The target was an antitoxin VbhA domain-containing protein from Micrococcales, possibly a single domain of a longer chain, and the binder was an antibody Fv.

Target sequence: MTGNSQQPAADVAARRRIVEEAVHSSELEGLAVSSETLQDAEEYINGEIDAHELVTRTRARHGLD

Starting binder: VH: QVQLVQSGAEVKKPGSSVKVSCKASGGSITSQLISWVRQAPGQGLEWMGWIILLFGKTNYAQKFQGRVIITADESSNTAYMELNSLKSEDTAVYYCAKRRNYSRSSSSDSPSDTLDIWGQGTMVTVSS VL: DIVLTQTPLSLPVSLGDQASISCRSSQSLLQSNGNTNLHWYLQKPGQSPKLLIYKVSNRFSGVPDRFSGSGSGTDFTLKISRVEAEDLGVYFCSQSDSSVIYTFGAGTKLELK

Co-folded model of the target and the binder:
């Protein structure tokens, strides 16, 4: 566990809510969220990567750079 | 609630590009679906596209495919709409807009799928 | 592609009149989950659109009860029972599909005679 391994529980809960809102928005719009994207989102939730890195990975996965 | 504040008016020549910004306050843009809608003078509303920043997903109206680029920057909490190869018919007010935030406890009769939060609009004038 | 057709495009009224605005869709807007995502907005000059009615008939918060929406499938109506000065402006119907492609009608201008 490097970098953000000691994230407070409140920060993890806040990031999980952010991910859940984004997943719900995608599903309401008829967009499937891939298992690979959900794995990256879990790293974000746990503080292993920040939101910028999550976005960078998902944009690269979908060719949106 | 989230508020959306847009960049100021622009005057552009045909063939150039414009990039309009839409800064969110009162909440993170990261989880938001941000739509862009334009309105030519005296005309109706025209949806251009949207972005879901957290998942890096965009969708563009077919009319603008290849000319519009919608981006967002988490660190500045700002979404952007860039329109290339401008023509006089691109003269319009450009809006960013979003739906109300999702809540798992919300009933199915909530306005969750509406555009009920709008930026103030950015006038872009394209003239030779 | 879904097309929304509003009639009339201009509706001159006197204050206190009833007003009725039609919106017709090229395809049924009834979704498999039972929702019909047909909404109405009012835009006053120099302002952003404001939500009035969502999902056919639900008044948004703060919208007076003189506004009512009705319809199903492809045919929808917005009614104003007694027009007031603050009701003047352009009314748009709107829909969103399962891919969040928003469609707007061309608008109906409610204006004084």
């Amino acid at each position: 566990m490097t970098g953000n391994s000691q994230q407070p529980a409140a920060d993890v809960a806040a990031r999980r809510r952010i991910v859940e809102e984004a997943v719900h928005s995608s599903e309401l719009e008829g967009l499937a969220v891939s298992s690979e994207t959900l794995q990256d989102a879990e790293e974000y939730i746990n503080g292993e990567i920040d939101a910028h890195e999550l976005v960078t990975r998902t944009r690269a996965r979908h060719g949106l750079d | 609630q989230v508020q959306l504040v847009q960049s100021g008016a622009e005057v552009k020549k045909p063939g150039s590009s414009v990039k309009v910004s839409c800064k969110a306050s009162g909440g993170s843009i990261t989880s938001q679906l941000i739509s862009w809608v334009r309105q030519a003078p005296g005309q109706g509303l025209e949806w251009m596209g949207w972005i879901i920043l957290l998942f890096g997903k965009t969708n563009y109206a077919q009319k603008f495919q290849g000319r519009v680029i919608i981006t967002a920057d988490e660190s500045s909490n700002t979404a952007y709409m860039e329109l290339n190869s401008l023509k006089s018919e691109d003269t319009a007010v450009y809006y960013c807009a979003k739906r109300r935030n999702y809540s798992r406890s919300s009933s199915s009769d909530s306005p969750s799928d509406t555009l009920d939060i709008w930026g103030q609009g950015t006038m872009v004038t394209v003239s030779s | 592609d879904i097309v929304l057709t509003q009639t009339p495009l201009s509706l001159p009224v006197s204050l206190g009149d009833q007003a009725s605005i039609s919106c017709r869709s090229s395809q049924s807007l009834l979704q498999s989950n039972g929702n019909t995502n047909l909404h109405w907005y009012l835009q006053k000059p120099g302002q952003s659109p404001k939500l009035l009615i969502y999902k056919v008939s639900n008044r948004f918060s703060g919208v007076p009860d003189r506004f009512s929406g009705s319809g199903s499938g492809t045919d929808f109506t917005l009614k104003i029972s007694r027009v007031e000065a603050e009701d003047l402006g352009v009314y748009f119907c709107s829909q969103s599909d399962s891919s969040v492609i928003y469609t707007f009608g061309a608008g109906t201008k409610l204006e004084l005679k």

The target's site was mostly helical, running from Ile18 to Glu29, through a loop at Gly30, Leu31 and Ala32, and on to helical residues between Thr37 and His62. HC and LC mark the binder's heavy and light chains, each numbered sequentially, and unprefixed residues are the target's. Every structure and outcome here is a computed prediction, not an assay result. Each round was compared with the baseline, the best design up to that point.

## Round 1: Both CDR3 loops

HC Arg99→Glu/LC Ser99→Ala was computed to be unfavorable. Neither the starting design nor this charge-reversed variant could be placed reliably on the target, so contacts offered no explanation.

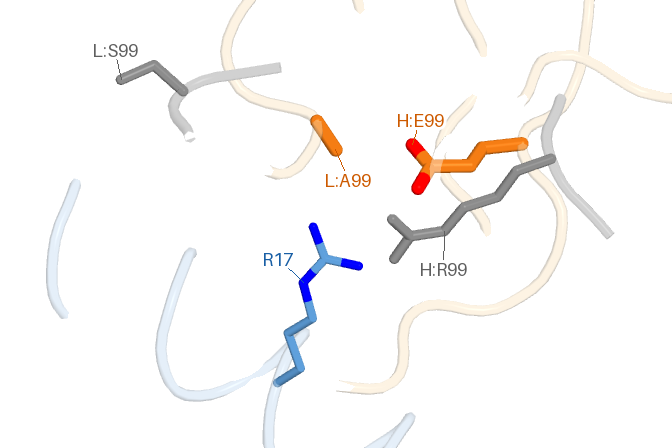
HC Arg99→Glu/LC Ser99→Ala near target Arg17, with the old binder laid onto the new pose, old side chains in gray, new ones in orange and target residues in blue. These views use one predicted model apiece and draw its polar contacts as dashes; the text goes by what most predictions agree on, which may be fewer bonds.

## Round 2: CDR-H2

HC Phe55→Asn/HC Gly56→Glu was also computed to be unfavorable. Polar side chains replaced an aromatic ring and a flexible glycine, and the binder's position stayed uncertain.

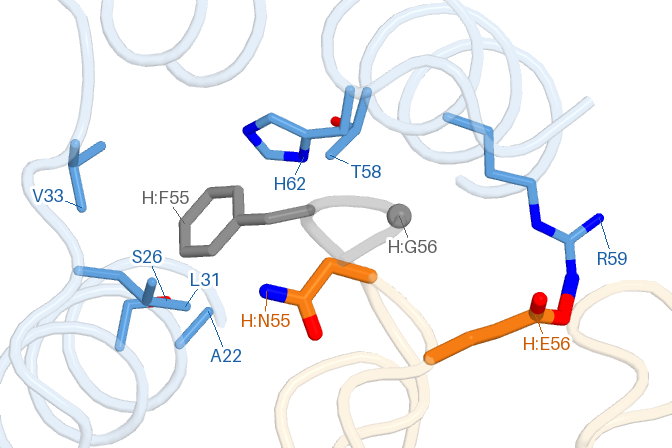
HC Phe55→Asn/HC Gly56→Glu with target Ala22, Ser26, Thr58 and Arg59.

## Round 3: CDR-H1 and CDR-H3

HC Ser31→Thr/HC Asn101→Gly/HC Arg104→Gly was computed to be unfavorable. The glycines probably loosened CDR-H3, but no dependable model of the complex emerged.

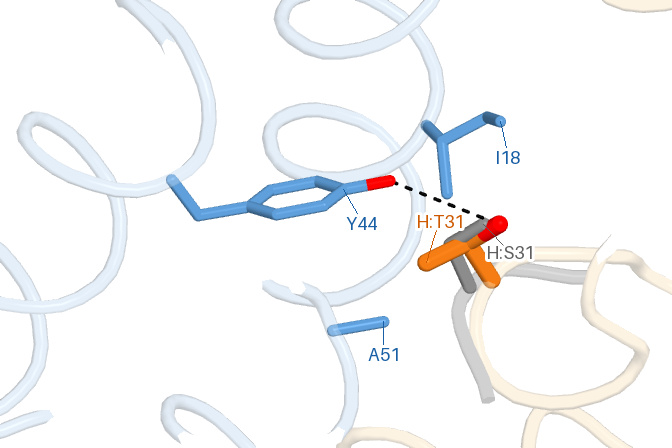
HC Ser31→Thr near target Ile18, Tyr44 and Ala51, with the old binder laid onto the new pose.

## Round 4: CDR-H2 and CDR-H3

For HC Lys57→Gln/HC Tyr102→Arg, the computed effect was unfavorable. Shifting a positive charge between loops left the docking unresolved.

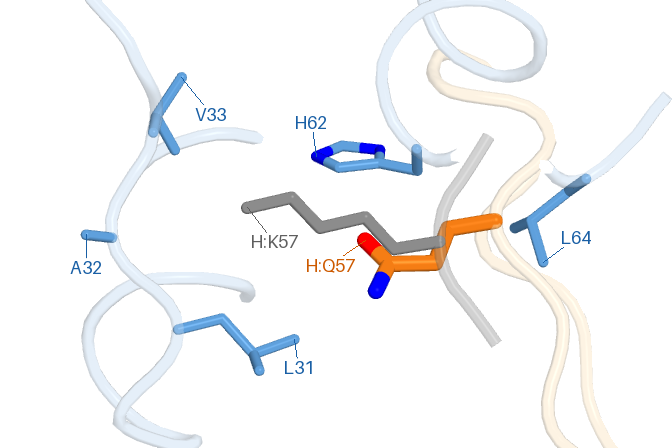
HC Lys57→Gln with target Leu31, Ala32 and His62.

## Round 5: CDR-H1 and CDR-L3

HC Leu33→Asn/LC Ser98→His was computed to be unfavorable. It gave up a hydrophobic side chain and added a ring elsewhere, with no trustworthy interface to interpret.

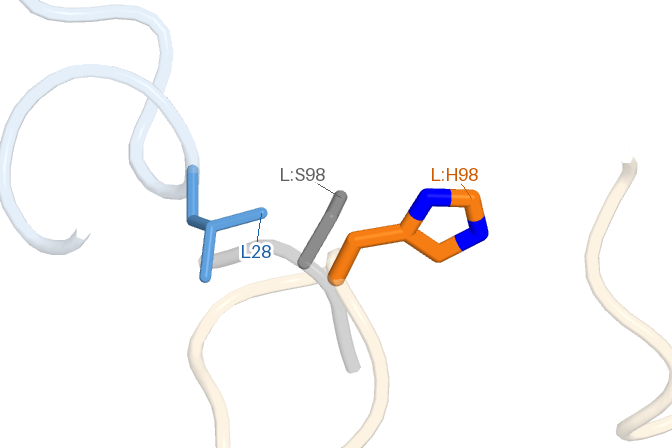
LC Ser98→His near target Leu28, with the old binder laid onto the new pose.

## Round 6: CDR-H3 and CDR-L3

The combination HC Arg99→Lys/HC Tyr102→Glu/LC Ser98→Glu was computed to be unfavorable. Extra negative charge might suit this glutamate-bearing site poorly, though the placement was too doubtful to tell.

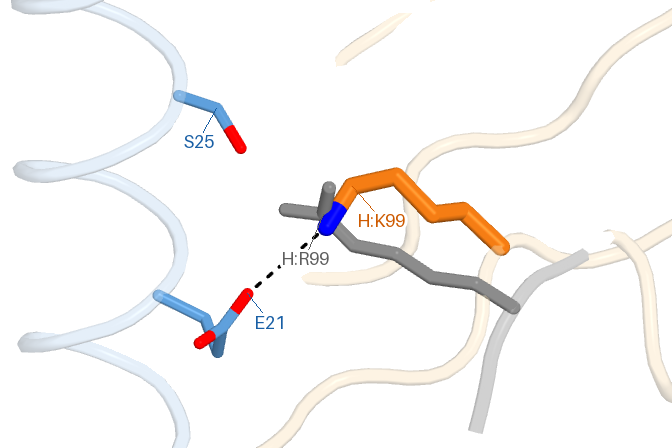
HC Arg99→Lys near target Glu21 and Ser25, with the old binder laid onto the new pose.

## Round 7: Along CDR-H2

HC Leu54→Gly/HC Lys57→Arg/HC Thr58→Asp was computed to be unfavorable. The binder still had no settled position, and the starting design remained the baseline.

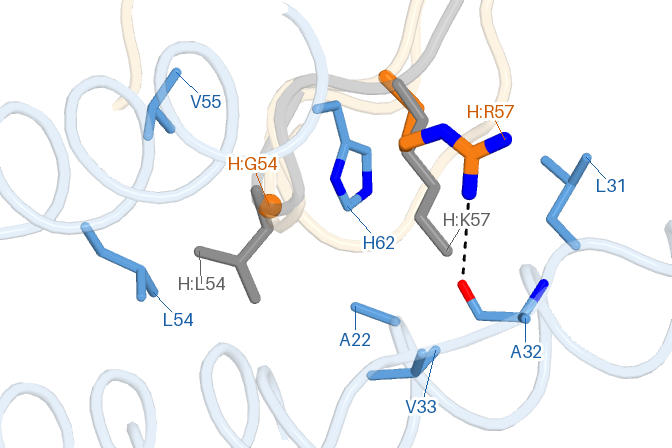
HC Leu54→Gly/HC Lys57→Arg with target Ala22, Leu31, Leu54 and His62.

## Round 8: CDR-H2 and CDR-L3

HC Lys57→Arg/LC Val100→Gly was computed to be strongly favorable and became the baseline. The complex now had a credible structure, in which HC Arg57 lay against Leu31 and His62 while LC Gly100 brushed Glu29.

Arginine's broad, flat end may have suited that surface, and removing the valine may have let CDR-L3 approach. The same arginine had appeared in round 7, so its presence alone did not guarantee a gain.

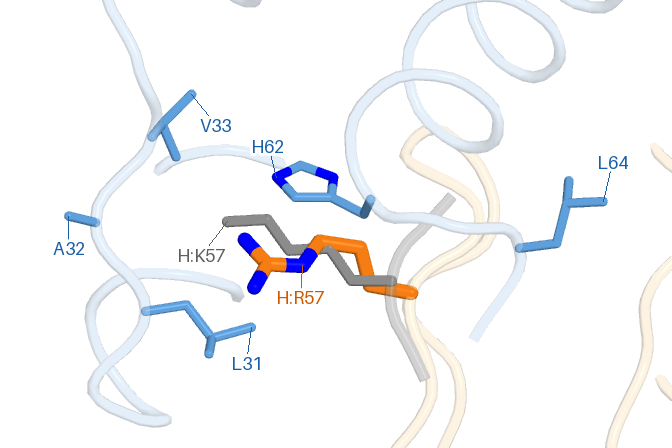
HC Lys57→Arg with target Leu31, Ala32 and His62.

## Round 9: CDR-H1 and both CDR3 loops

HC Ser31→Gln/HC Asn101→Asp/LC Ser98→Tyr was computed to be strongly unfavorable. In the baseline, HC Ser31 had nestled against Ile18 and hydrogen-bonded to Glu21, HC Asn101 had grazed Glu21, and LC Ser98 had skimmed Glu29 and Gly30. The variant could no longer be docked reliably. Crowding by the larger side chains and repulsion between HC Asp101 and Glu21 were both plausible causes.

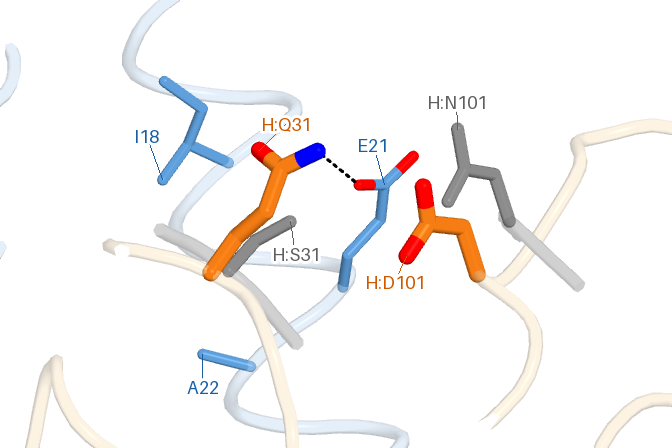
HC Ser31→Gln/HC Asn101→Asp with target Ile18, Glu21 and Ala22.

## Round 10: HC 52 and LC 102

The pair HC Ile52→Val/LC Tyr102→Lys was computed to be highly favorable and was carried forward. HC Ile52 had rested on Ser26, whereas the shorter valine made only light contact with Ala22, Ser26 and Leu31. LC Tyr102 had leaned on Glu29 and hydrogen-bonded to it, and lysine formed a salt bridge there instead. That charge pairing was the likelier source of the gain, although neither replacement was tested alone.

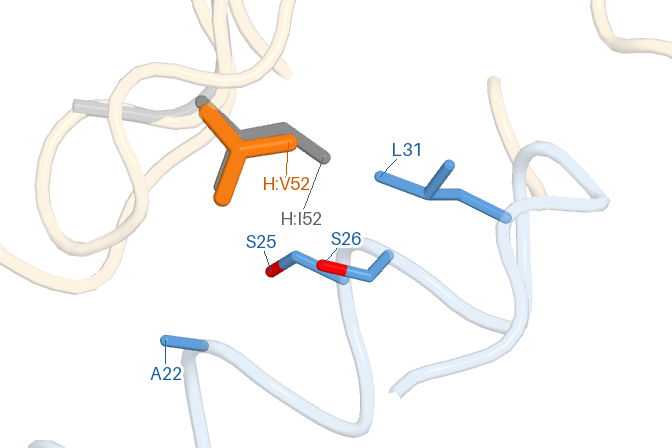
HC Ile52→Val with target Ala22, Ser25, Ser26 and Leu31.

## Round 11: CDR-H1 and CDR-H2

HC Leu33→Gln/HC Leu53→Pro was computed to be markedly unfavorable. HC Gln33 kept leucine's contact with Glu29 and added a hydrogen bond, and HC Pro53 grazed Val55 as its predecessor had.

The losses lay further along CDR-H2. The HC Gly56 backbone lost its hydrogen bond to Arg59, and HC Arg57 lost both its contact with Thr58 and its hydrogen bond to His62. Proline's rigid backbone may have reshaped the loop.

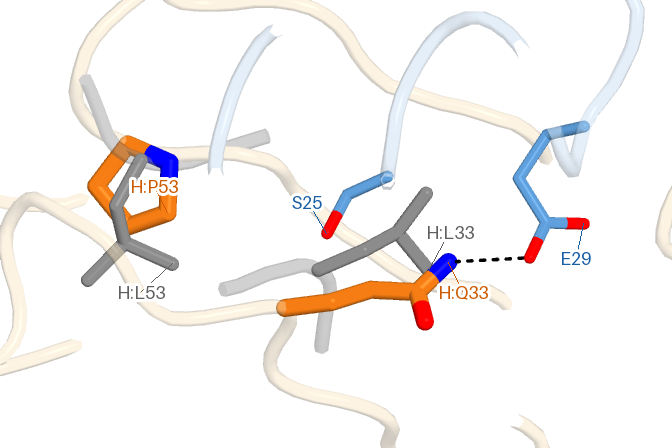
HC Leu33→Gln/HC Leu53→Pro with target Ser25 and Glu29.

## Round 12: HC 113 and LC 98

HC Asp113→Arg/LC Ser98→Asp was computed to be roughly neutral and was not kept. HC Asp113 had put a negative charge close to Glu29. Arginine removed it, lay against Leu28 and Glu29, hydrogen-bonded to the Leu28 backbone, and used its own backbone to bond with Glu29. LC Asp98 skimmed Glu29 and Gly30 as serine had, so its new negative charge may have offset the benefit.

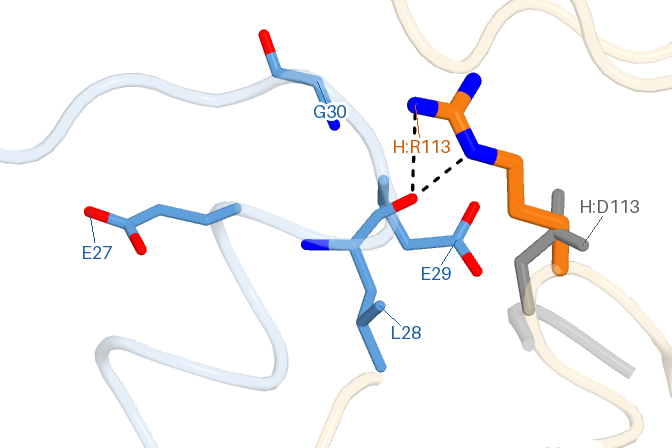
HC Asp113→Arg with target Glu27, Leu28, Glu29 and Gly30.

## Round 13: HC 113, LC 98 and LC 100

HC Asp113→Arg/LC Ser98→Asp/LC Gly100→Ala was computed to be favorable, and all three replacements entered the baseline. HC Arg113 again met Glu29 and bonded to the Leu28 backbone, while LC Asp98 now also grazed Leu31. LC Ala100 traded glycine's backbone hydrogen bond with Glu29 for light contact with Glu29 and Leu31.

Elsewhere, HC Arg99 gained a salt bridge with Glu29, and HC Arg57 a hydrogen bond to the Ala32 backbone. HC Ser31 moved its hydrogen bond from Glu21 to the Ile18 backbone and stopped packing against Ile18, while HC Trp50 lost contact with Glu29.

Only the alanine distinguished this design from round 12, so it made the difference in this background, perhaps by stiffening CDR-L3 and subtly reseating the binder.

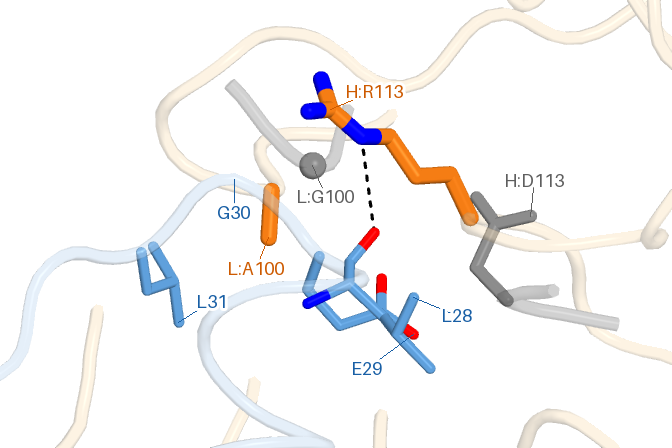
HC Asp113→Arg/LC Gly100→Ala with target Leu28, Glu29, Gly30 and Leu31.

## Round 14: HC 54 and HC 106

HC Leu54→His/HC Ser106→Lys was computed to be strongly unfavorable. HC Leu54 had filled a largely hydrophobic pocket formed by Ile18, Val19, Ala22, Tyr44 and the target's own Leu54. Histidine lost Val19 but kept the rest, and HC Phe55 picked up Val23. Neither residue at HC 106 touched the target consistently, which pointed to the polar ring in that pocket as the probable cost.

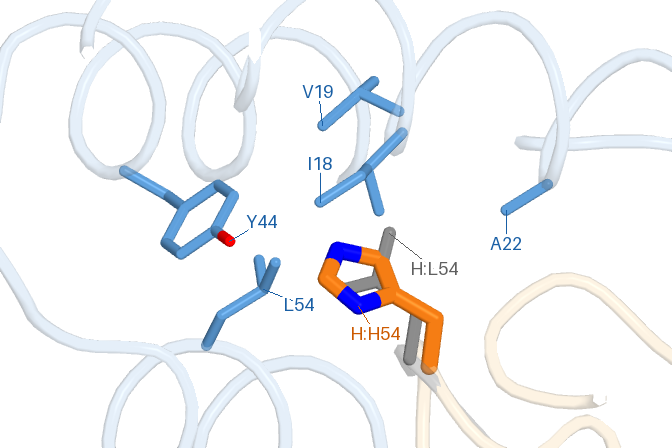
HC Leu54→His with target Ile18, Val19, Ala22, Tyr44 and Leu54.

## Round 15: HC 55 and LC 98

For HC Phe55→Tyr/LC Asp98→Thr, the computed effect was sharply unfavorable. HC Phe55 had sat against Ala22, Thr37, Leu54 and Thr58. Tyrosine lost Ala22 but hydrogen-bonded to Ser26 and, through its backbone, to Thr58. LC Thr98 still grazed Gly30 and Leu31, though no longer Glu29.

The HC Ile70 backbone gained a hydrogen bond to Arg59, while HC Ser31 lost its bond to Ile18. Accommodating the tyrosine hydroxyl may have shifted the binder, but the LC replacement could also have contributed.

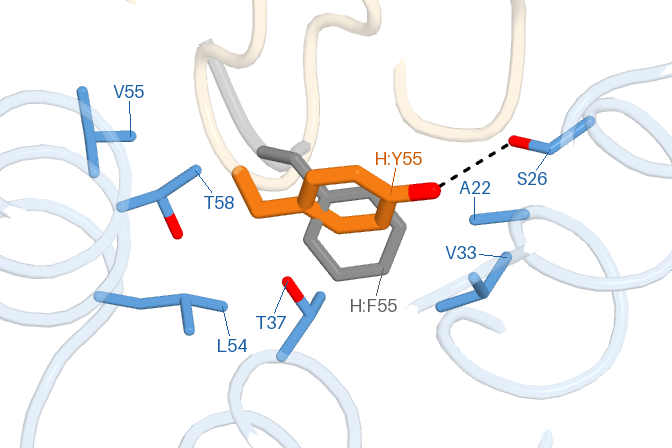
HC Phe55→Tyr with target Ala22, Ser26, Thr37, Leu54 and Thr58.

## The resulting design

The best design came from round 13. It differed from the start by HC Ile52→Val/HC Lys57→Arg/HC Asp113→Arg/LC Ser98→Asp/LC Val100→Ala/LC Tyr102→Lys. Its interface was confidently modelled, and its predicted binding was far better.

Final binder: VH: QVQLVQSGAEVKKPGSSVKVSCKASGGSITSQLISWVRQAPGQGLEWMGWIVLLFGRTNYAQKFQGRVIITADESSNTAYMELNSLKSEDTAVYYCAKRRNYSRSSSSDSPSRTLDIWGQGTMVTVSS VL: DIVLTQTPLSLPVSLGDQASISCRSSQSLLQSNGNTNLHWYLQKPGQSPKLLIYKVSNRFSGVPDRFSGSGSGTDFTLKISRVEAEDLGVYFCSQSDDSAIKTFGAGTKLELK

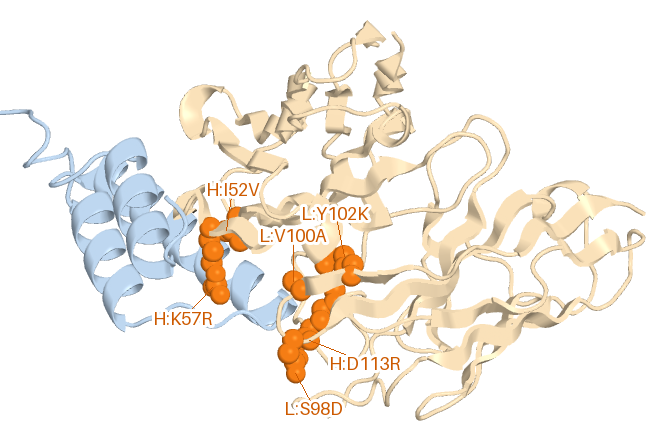
The whole final complex, with the target in pale blue, the binder in pale orange and side chains that differ from the start as orange spheres.

## What this target wants

The predictions favored positive charge around the target's Glu29, with salt bridges from HC Arg99 and LC Lys102 and with HC Arg113 alongside. They also favored nonpolar side chains on the helices: leucine at HC 54 in the pocket by Ile18 and Val19, and phenylalanine at HC 55 between Ala22 and Thr58.

Around these, HC Leu33 covered Glu29 and HC Trp50 covered Leu31. HC Arg57 reached Ala32 and His62, while the HC Gly56 backbone and HC Thr58 hydrogen-bonded to Arg59. Small residues appeared to suit HC 31 and LC 100.

The predictions argued against added polarity at HC 54 and HC 55, proline at HC 53, and extra bulk or negative charge near the target's Glu21, though each was tested only alongside other replacements. A new hydrogen bond was a poor guide by itself, since designs that gained one while disturbing existing contacts could be computed to be much worse.